Q: The target is a DUF3303 domain-containing protein from Pseudomonadota.

Target sequence: MLFMVKLTHDYSTCQAHHPEKFPLFRDTLAKVSDHGIKVHGSYSNRLEHTAFMILEADTFEQLDAAFDPILEMGNFEVTPVIER

Starting binder: SKEAMKAALAEILQKGLSKENLAAIGDPKYLAENPKAHKALLARIAQVVDEGTKGFSPDKRIAVKAEGLNLILKIRRDVKMYIIAEEEKERLNN

The two are predicted to dock like this:
Amino acid sequence: MLFMVKLTHDYSTCQAHHPEKFPLFRDTLAKVSDHGIKVHGSYSNRLEHTAFMILEADTFEQLDAAFDPILEMGNFEVTPVIER
Amino acid sequence: SKEAMKAALAEILQKGLSKENLAAIGDPKYLAENPKAHKALLARIAQVVDEGTKGFSPDKRIAVKAEGLNLILKIRRDVKMYIIAEEEKERLNN
């Protein structure tokens, strides 16, 4: 099952303004595949403080667990996608 | 549309959640102060959405369940943001 996951960084919680939080953010994103999730692509638009990932997961619980450590660092939007 | 899937989610939750659970969705203070209620609310949302989407087409079911996950992530974020704001107030008062 394929999902597009959009993460929009909140300026008040952006790790660029809180450098002590950058290792947690970096490490959580690097460990997404440890939750049984296949990463097809990971992209960013730094001017809009936005990250996009194409993720393949079997369950919604895998996505929930993968992002748990960084929930306060931005808004997550999960959108199911299909191959055309 | 995403708006249509959010509306379908809202209808399912209005029918399937208690008045107390519906009020708790917008009450991060209550959820932060009552961790068992927080955990129970998230589990109940997932259950109600899974049950309420069984009659949908496969594509619609997945889309509405994804909006359910988006709501769950928002609720958890709002609780964390409430806790952070309370810690900042304590720091400023001490």
């Amino acid at each position: 099952m394929l999902f597009m996951v959009k993460l929009t960084h909140d300026y008040s919680t952006c790790q660029a303004h809180h450098p002590e939080k950058f290792p947690l953010f970096r490490d959580t994103l690097a460990k997404v595949s440890d939750h049984g999730i296949k990463v097809h692509g990971s992209y960013s638009n730094r001017l809009e403080h936005t990250a996009f990932m194409i993720l393949e997961a079997d369950t919604f619980e895998q996505l929930d667990a993968a992002f748990d450590p960084i929930l306060e660092m931005g808004n997550f939007e999960v959108t199911p996608v299909i191959e055309r | 549309s995403k708006e249509a899937m959010k509306a379908a989610l809202a209808e399912i939750l209005q029918k399937g959640l208690s008045k107390e659970n519906l009020a708790a969705i917008g009450d991060p203070k209550y959820l932060a102060e009552n961790p068992k209620a927080h955990k129970a609310l998230l589990a109940r949302i997932a259950q109600v959405v899974d049950e309420g989407t069984k009659g949908f087409s496969p594509d619609k079911r997945i889309a509405v369940k994804a909006e359910g996950l988006n709501l769950i992530l928002k609720i958890r974020r709002d609780v964390k943001m409430y806790i952070i704001a309370e810690e900042e107030k304590e720091r400023l008062n001490n």

A: Every structure and outcome here is a computed prediction, not an experimental measurement.

Q: What happens with I62A and M81I, both in the binder's fifth helix?

A: Predicted binding is reduced. Binder Ile62 rests on target Met1 and Pro80, while the shorter alanine reaches only Met1. Binder Met81 touches target Thr13 and Glu72, and isoleucine keeps only Glu72. Either loss could matter, and the starting design remains the current lead.

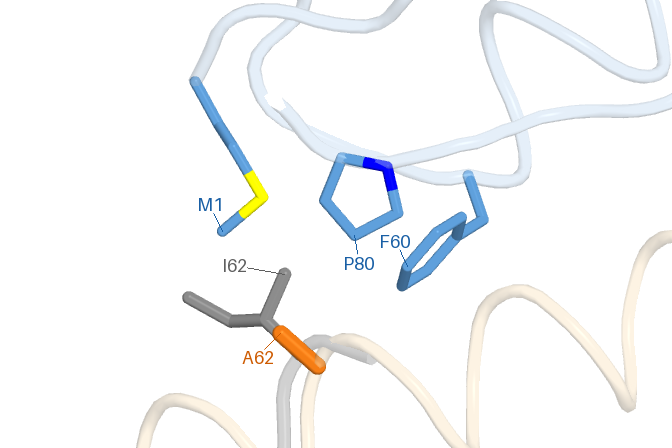
I62A near target Met1, Phe60 and Pro80, with the old side chain gray, the new one orange and target residues blue. The close-ups each come from a single predicted structure, whose polar contacts are dashed; only those that persist from model to model count as bonds in the text.

Q: What about L73M, in the same helix?

A: Predicted binding is greatly improved. Leucine lies against target Asp64 and Leu71. Methionine keeps Leu71 and trades Asp64 for target Phe76, although binder Lys80 slips off Leu71. The longer, flexible side chain probably suits this spot because it reaches an aromatic ring in place of a charged neighbor. L73M joins the current lead.

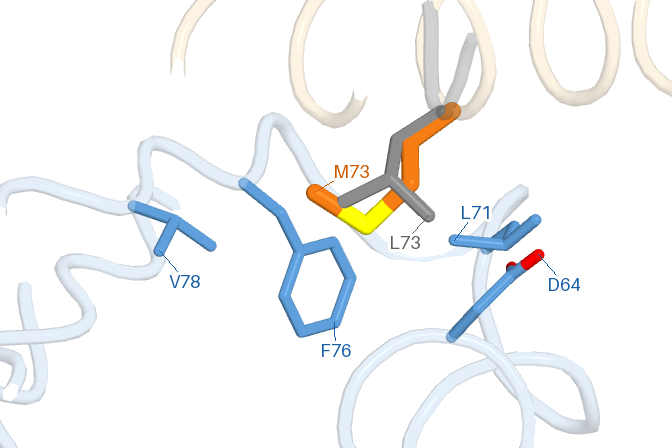
L73M with target Asp64, Leu71, Phe76 and Val78.

Q: How does K65I fare?

A: It sharply reduces predicted binding. Binder Lys65 leans on target Phe60, and isoleucine touches both Phe60 and Met1. Other contacts shift too: binder Ala46 and Ile72 meet Phe60, Ala66 moves from Phe60 to target Phe3, and Lys2, in the first helix, loses its packing on target Glu77 and its hydrogen bond to Thr79. This rearrangement may outweigh the added hydrophobic contact. Lys65 stays.

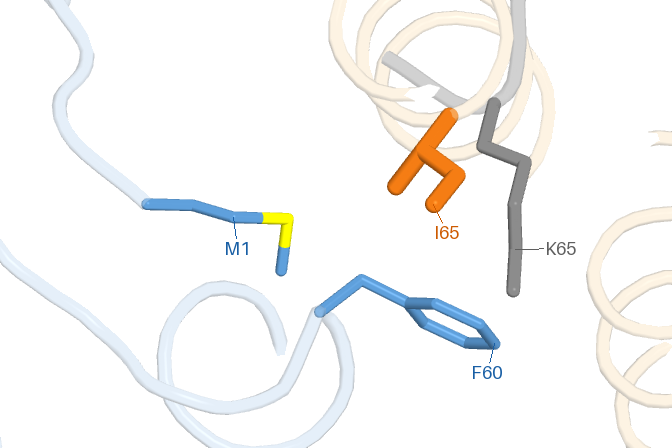
K65I beside target Met1 and Phe60.

Q: And E67Y together with I84L?

A: Predicted binding is much reduced. Binder Glu67 only grazes target Val78, and tyrosine finds no lasting partner. At binder position 84, leucine sits against target Glu72 just as isoleucine does. Farther off, binder Lys2 loses its packing on target Glu77 and its bond to Thr79, and Ile62 leaves target Pro80. The edited sites themselves explain little, and neither edit is kept.

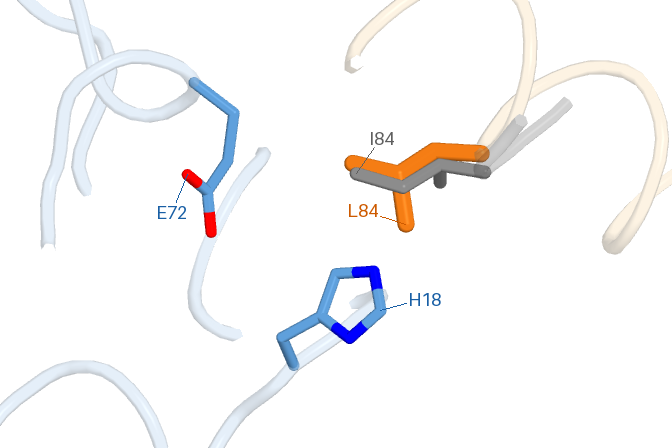
I84L near target His18 and Glu72.

Q: What does R76I do?

A: Predicted binding is steeply reduced. Binder Arg76 forms salt bridges with target Asp64 and Asp68 and lies along Leu71. With isoleucine, the binder can no longer be placed reliably. A short, uncharged side chain cannot pair with those aspartates, which suggests that they need a positive partner. The current lead stands.

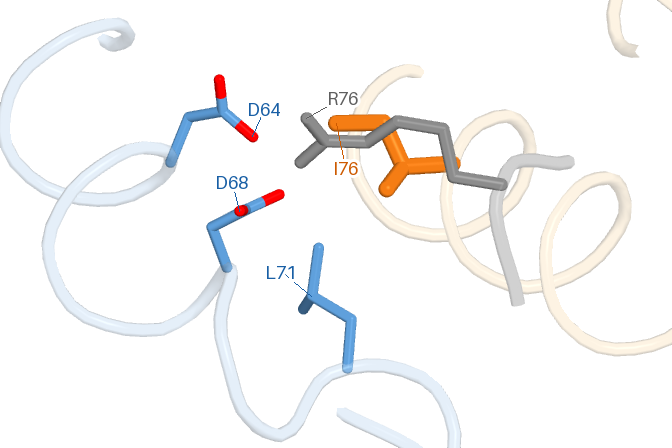
R76I with target Asp64, Asp68 and Leu71.

Q: The next step combines G52A and I72K. What follows?

A: Predicted binding is improved. Binder position 52, in the fourth helix, has no stable contact with the target as glycine or alanine. Binder Ile72 merely brushes target Asp64, whereas lysine forms a salt bridge with it, and binder Lys80 returns to target Leu71. The new charge pair is a plausible cause, but alanine also favors helices more than glycine does, so the credit cannot be divided. Both edits enter the current lead.

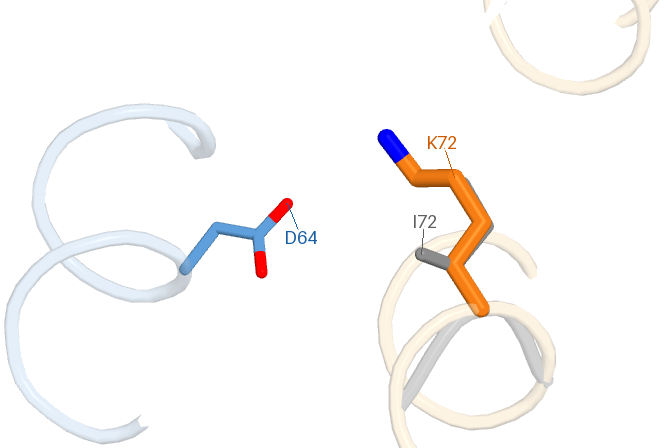
I72K next to target Asp64.

Q: How do L69F and M73E turn out?

A: The pair leaves predicted binding much reduced. Binder Leu69 nestles against target Phe60, Leu63 and Asp64, and phenylalanine keeps these and adds Val78. Glutamate at binder position 73 retains target Leu71 but loses methionine's contact with Phe76 and brings a negative charge close to Asp64. Repulsion is a likely contributor, though the bulkier ring may also fit poorly. Both are dropped.

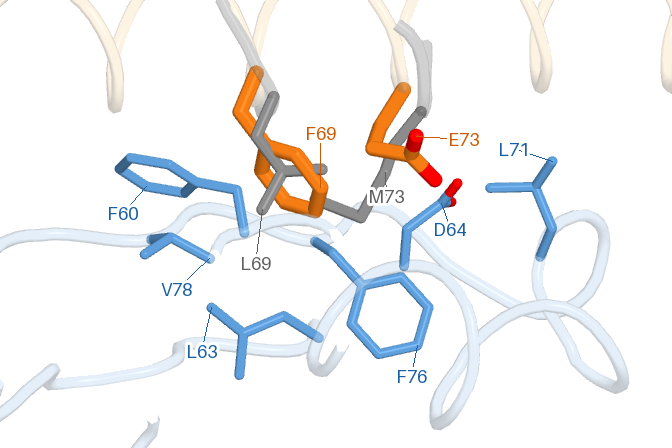
L69F and M73E among target Phe60, Leu63, Asp64, Leu71, Phe76 and Val78.

Q: What about A66L with M73W?

A: Here predicted binding is strongly reduced. Binder Ala66 touches target Phe60 and Pro80, and leucine adds Phe3 and Val78. Tryptophan keeps methionine's partners, target Leu71 and Phe76, adds Leu63, Asp64 and Phe67, and hydrogen-bonds to Asp64. However, binder Leu69 loses target Phe60, Ile62 loses Pro80, and Lys2 loses its bond to Thr79, while binder Glu67 nears the like-charged target Glu77. The extra bulk may push the helix out of its seat, so more local contact need not mean a better fit. Neither edit is kept.

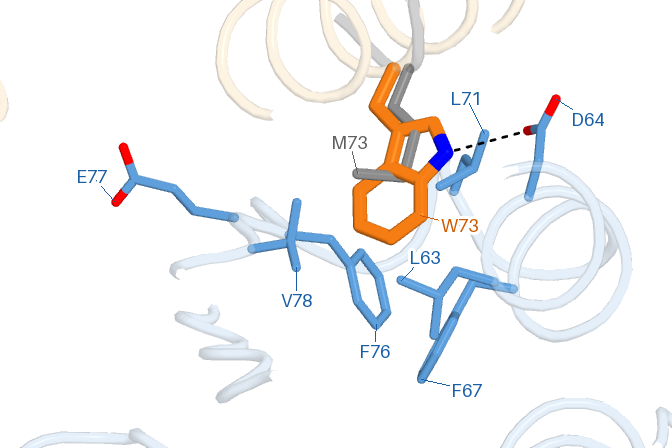
M73W with target Leu63, Asp64, Phe67, Leu71 and Phe76.

Q: What does I62L do?

A: Predicted binding is essentially unchanged. Leucine keeps isoleucine's contacts with target Met1 and Pro80 and also reaches Phe3 and Phe60. This hydrophobic patch seems to accept either shape, with no evident reward for the wider reach. The current lead keeps Ile62.

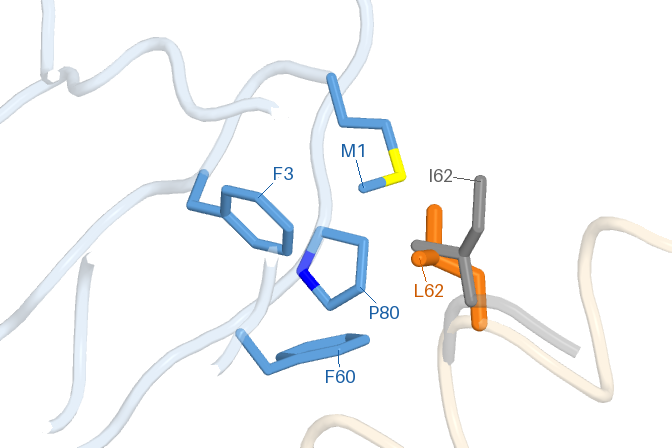
I62L with target Met1, Phe3, Phe60 and Pro80.

Q: And E67Y paired with R76A?

A: Predicted binding is heavily reduced. Tyrosine again gives up binder Glu67's faint touch on target Val78 without finding a replacement. Alanine loses Arg76's salt bridges to target Asp64 and Asp68 and hardly reaches Leu71. Binder Lys2 also loses its packing on target Glu77 and its bond to Thr79, and Ala66 leaves Phe60. The missing charge fits the R76I result, but E67Y may share the blame. Both are discarded.

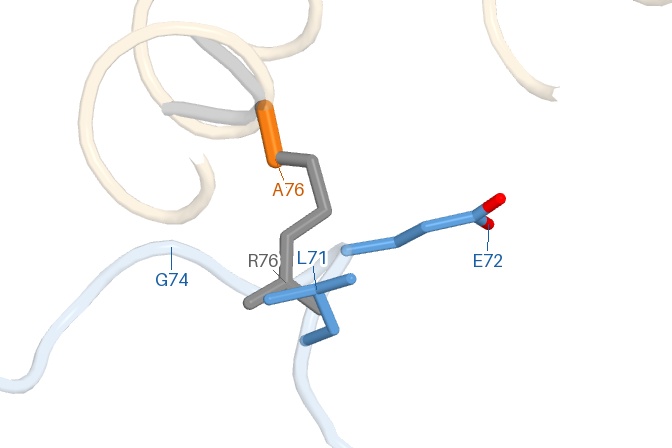
R76A near target Leu71, Glu72 and Gly74, with the old binder laid onto the new pose.

Q: What comes of R76K and M81L?

A: Together they improve predicted binding. Lysine preserves arginine's salt bridges to target Asp64 and Asp68 and its contact with Leu71. Leucine at binder position 81 rests on target Glu72, as methionine does. With the same partners before and after, the contacts do not explain the gain or show which edit supplies it. Both are carried into the current lead.

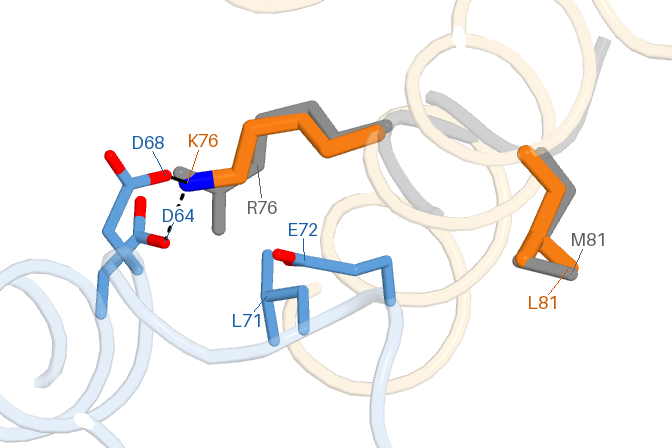
R76K and M81L with target Asp64, Asp68, Leu71 and Glu72.

Q: How does R77A fare?

A: Predicted binding is about the same. Binder Arg77 lies against target Leu71 and Gly74 and hydrogen-bonds to the backbone of both. Alanine keeps only the packing on Leu71, and binder Lys80 loses its own contact with that residue. The bonds appear to add little, perhaps because water can satisfy the same groups. Arg77 stays in the current lead.

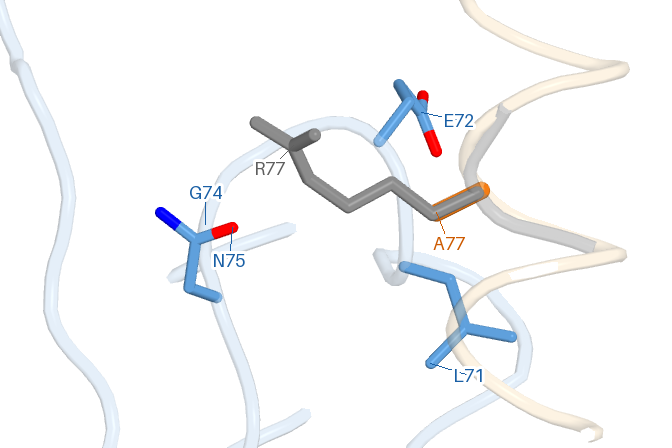
R77A near target Leu71, Glu72, Gly74 and Asn75.

Q: What about E67L with L69R?

A: Predicted binding is severely reduced, and no dependable arrangement of the complex emerges. Binder Glu67 has only a glancing contact with target Val78 to lose, but Leu69 sits against target Phe60, Leu63 and Asp64. Arginine would put a charge into that largely hydrophobic site, a likely problem, although this step does not separate the edits. Neither is kept.

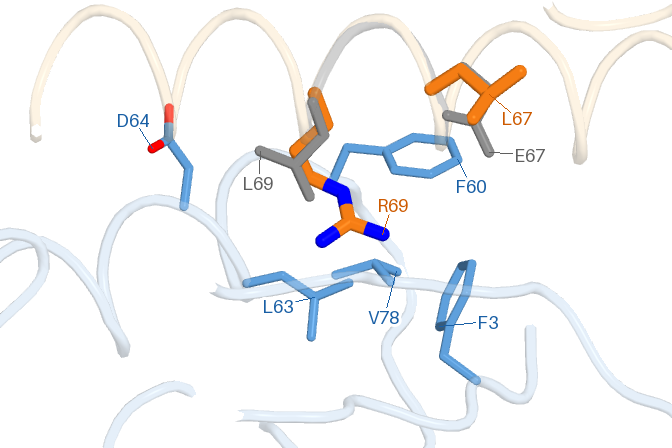
L69R and E67L near target Phe3, Phe60, Leu63, Asp64 and Val78, with the variant laid onto the earlier design's pose.

Q: What does K65I do on the current lead?

A: It leaves predicted binding roughly unchanged. Isoleucine touches target Phe60 as lysine does, without the rearrangement seen before. The binder has since acquired G52A, I72K, R76K and M81L, so the edit's effect seems to depend on its surroundings. Lys65 is retained.

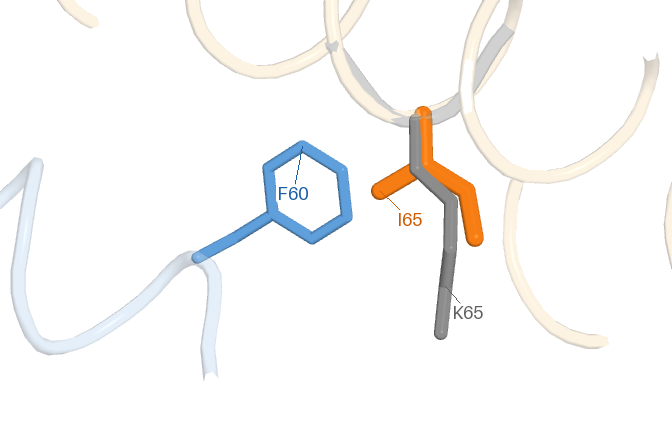
K65I beside target Phe60.

Q: And L69K together with M73F?

A: Predicted binding is greatly reduced, and the binder's placement becomes uncertain. In the current lead, Leu69 covers target Phe60, Leu63 and Asp64, and Met73 covers target Leu71 and Phe76. Lysine would bring charge to the first site, and phenylalanine a rigid ring to the second. Either could disturb the packing, and both are set aside.

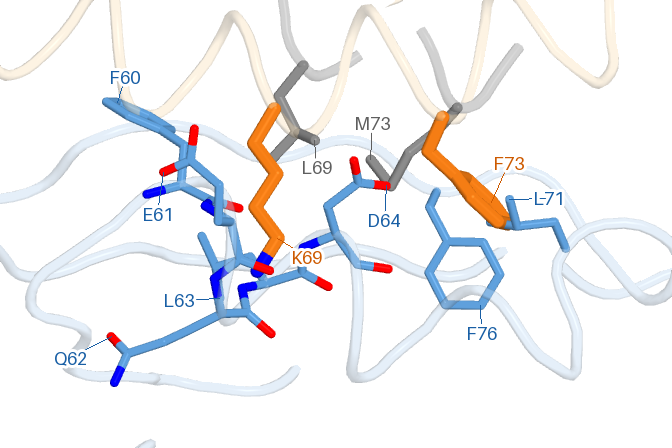
L69K and M73F near target Phe60, Leu63, Asp64, Leu71 and Phe76, with the variant laid onto the earlier design's pose.

Q: How do L69M and K76Q turn out?

A: They reduce predicted binding by a wide margin. Methionine keeps leucine's contacts with target Phe60, Leu63 and Asp64. Glutamine still touches target Leu71, but replaces lysine's salt bridges to Asp64 and Asp68 with a hydrogen bond to Asp68. Binder Ile84 also picks up target His17. The lost charge is a plausible cause, though methionine may fit less well despite having the same neighbors. The current lead stands.

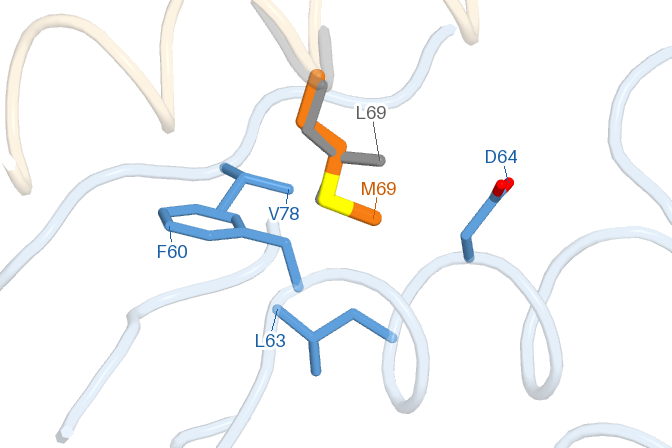
L69M with target Phe60, Leu63, Asp64 and Val78.

Q: What about I62V with K76Q?

A: Predicted binding is reduced. Valine keeps isoleucine's contacts with target Met1 and Pro80, while glutamine retains target Leu71 but bonds to neither Asp64 nor Asp68. This again points toward the charge at binder position 76, although the smaller valine could contribute. Neither edit is kept.

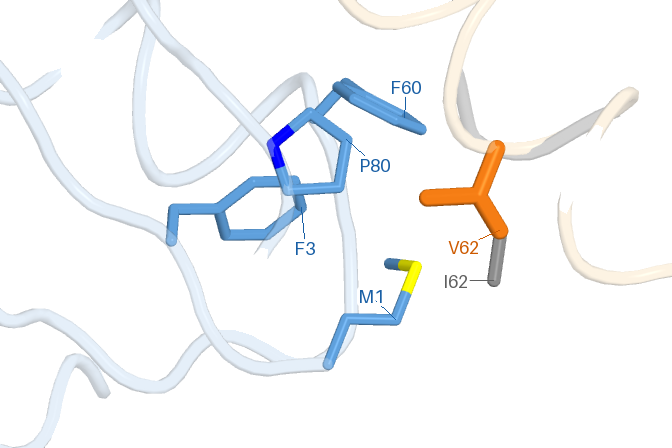
I62V with target Met1, Phe3, Phe60 and Pro80.

Q: Which design comes out best overall?

A: The one carrying G52A, I72K, L73M, R76K and M81L. Its predicted binding is greatly improved over the start, and its interface is modelled with confidence.

Final binder: SKEAMKAALAEILQKGLSKENLAAIGDPKYLAENPKAHKALLARIAQVVDEATKGFSPDKRIAVKAEGLNLKMKIKRDVKLYIIAEEEKERLNN

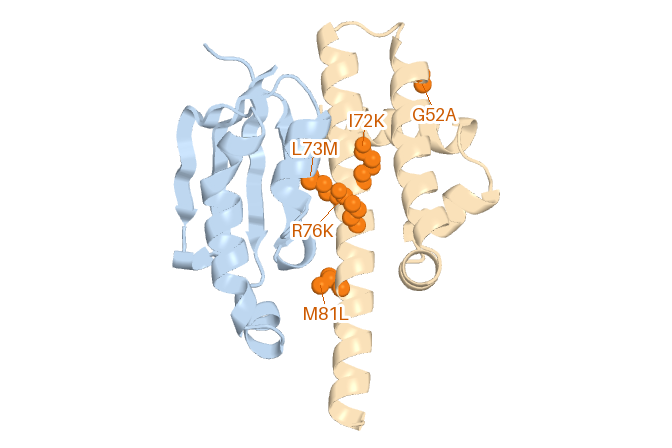
The whole final complex, with the target pale blue, the binder pale orange and the side chains that differ from the start as orange spheres.

Q: What does this target want from a binder?

A: The predictions favor a helix that combines snug hydrophobic packing with positive charge. Methionine at binder position 73, against target Leu71 and Phe76, gives the clearest gain from a lone edit. Leu69 covers target Phe60 and Leu63, Ala66 sits against Phe60 and Pro80, and either isoleucine or leucine at 62 suits target Met1 and Pro80.

Binder position 76 favors lysine or arginine facing target Asp64 and Asp68, and lysine at 72 can also pair with Asp64. Binder Lys80 pairs with target Glu72, Lys2 pairs with Glu77, and Asn70 bonds to the backbone of Val78, though no step edits these positions. Binder Arg77 appears more dispensable, and position 65 tolerates isoleucine only in some settings.

Above all, the predictions argue against removing the positive charge at binder position 76. More tentatively, because these edits come in pairs, they disfavor charge at 69, an acid at 73, and bulkier side chains at 66, 69 or 73.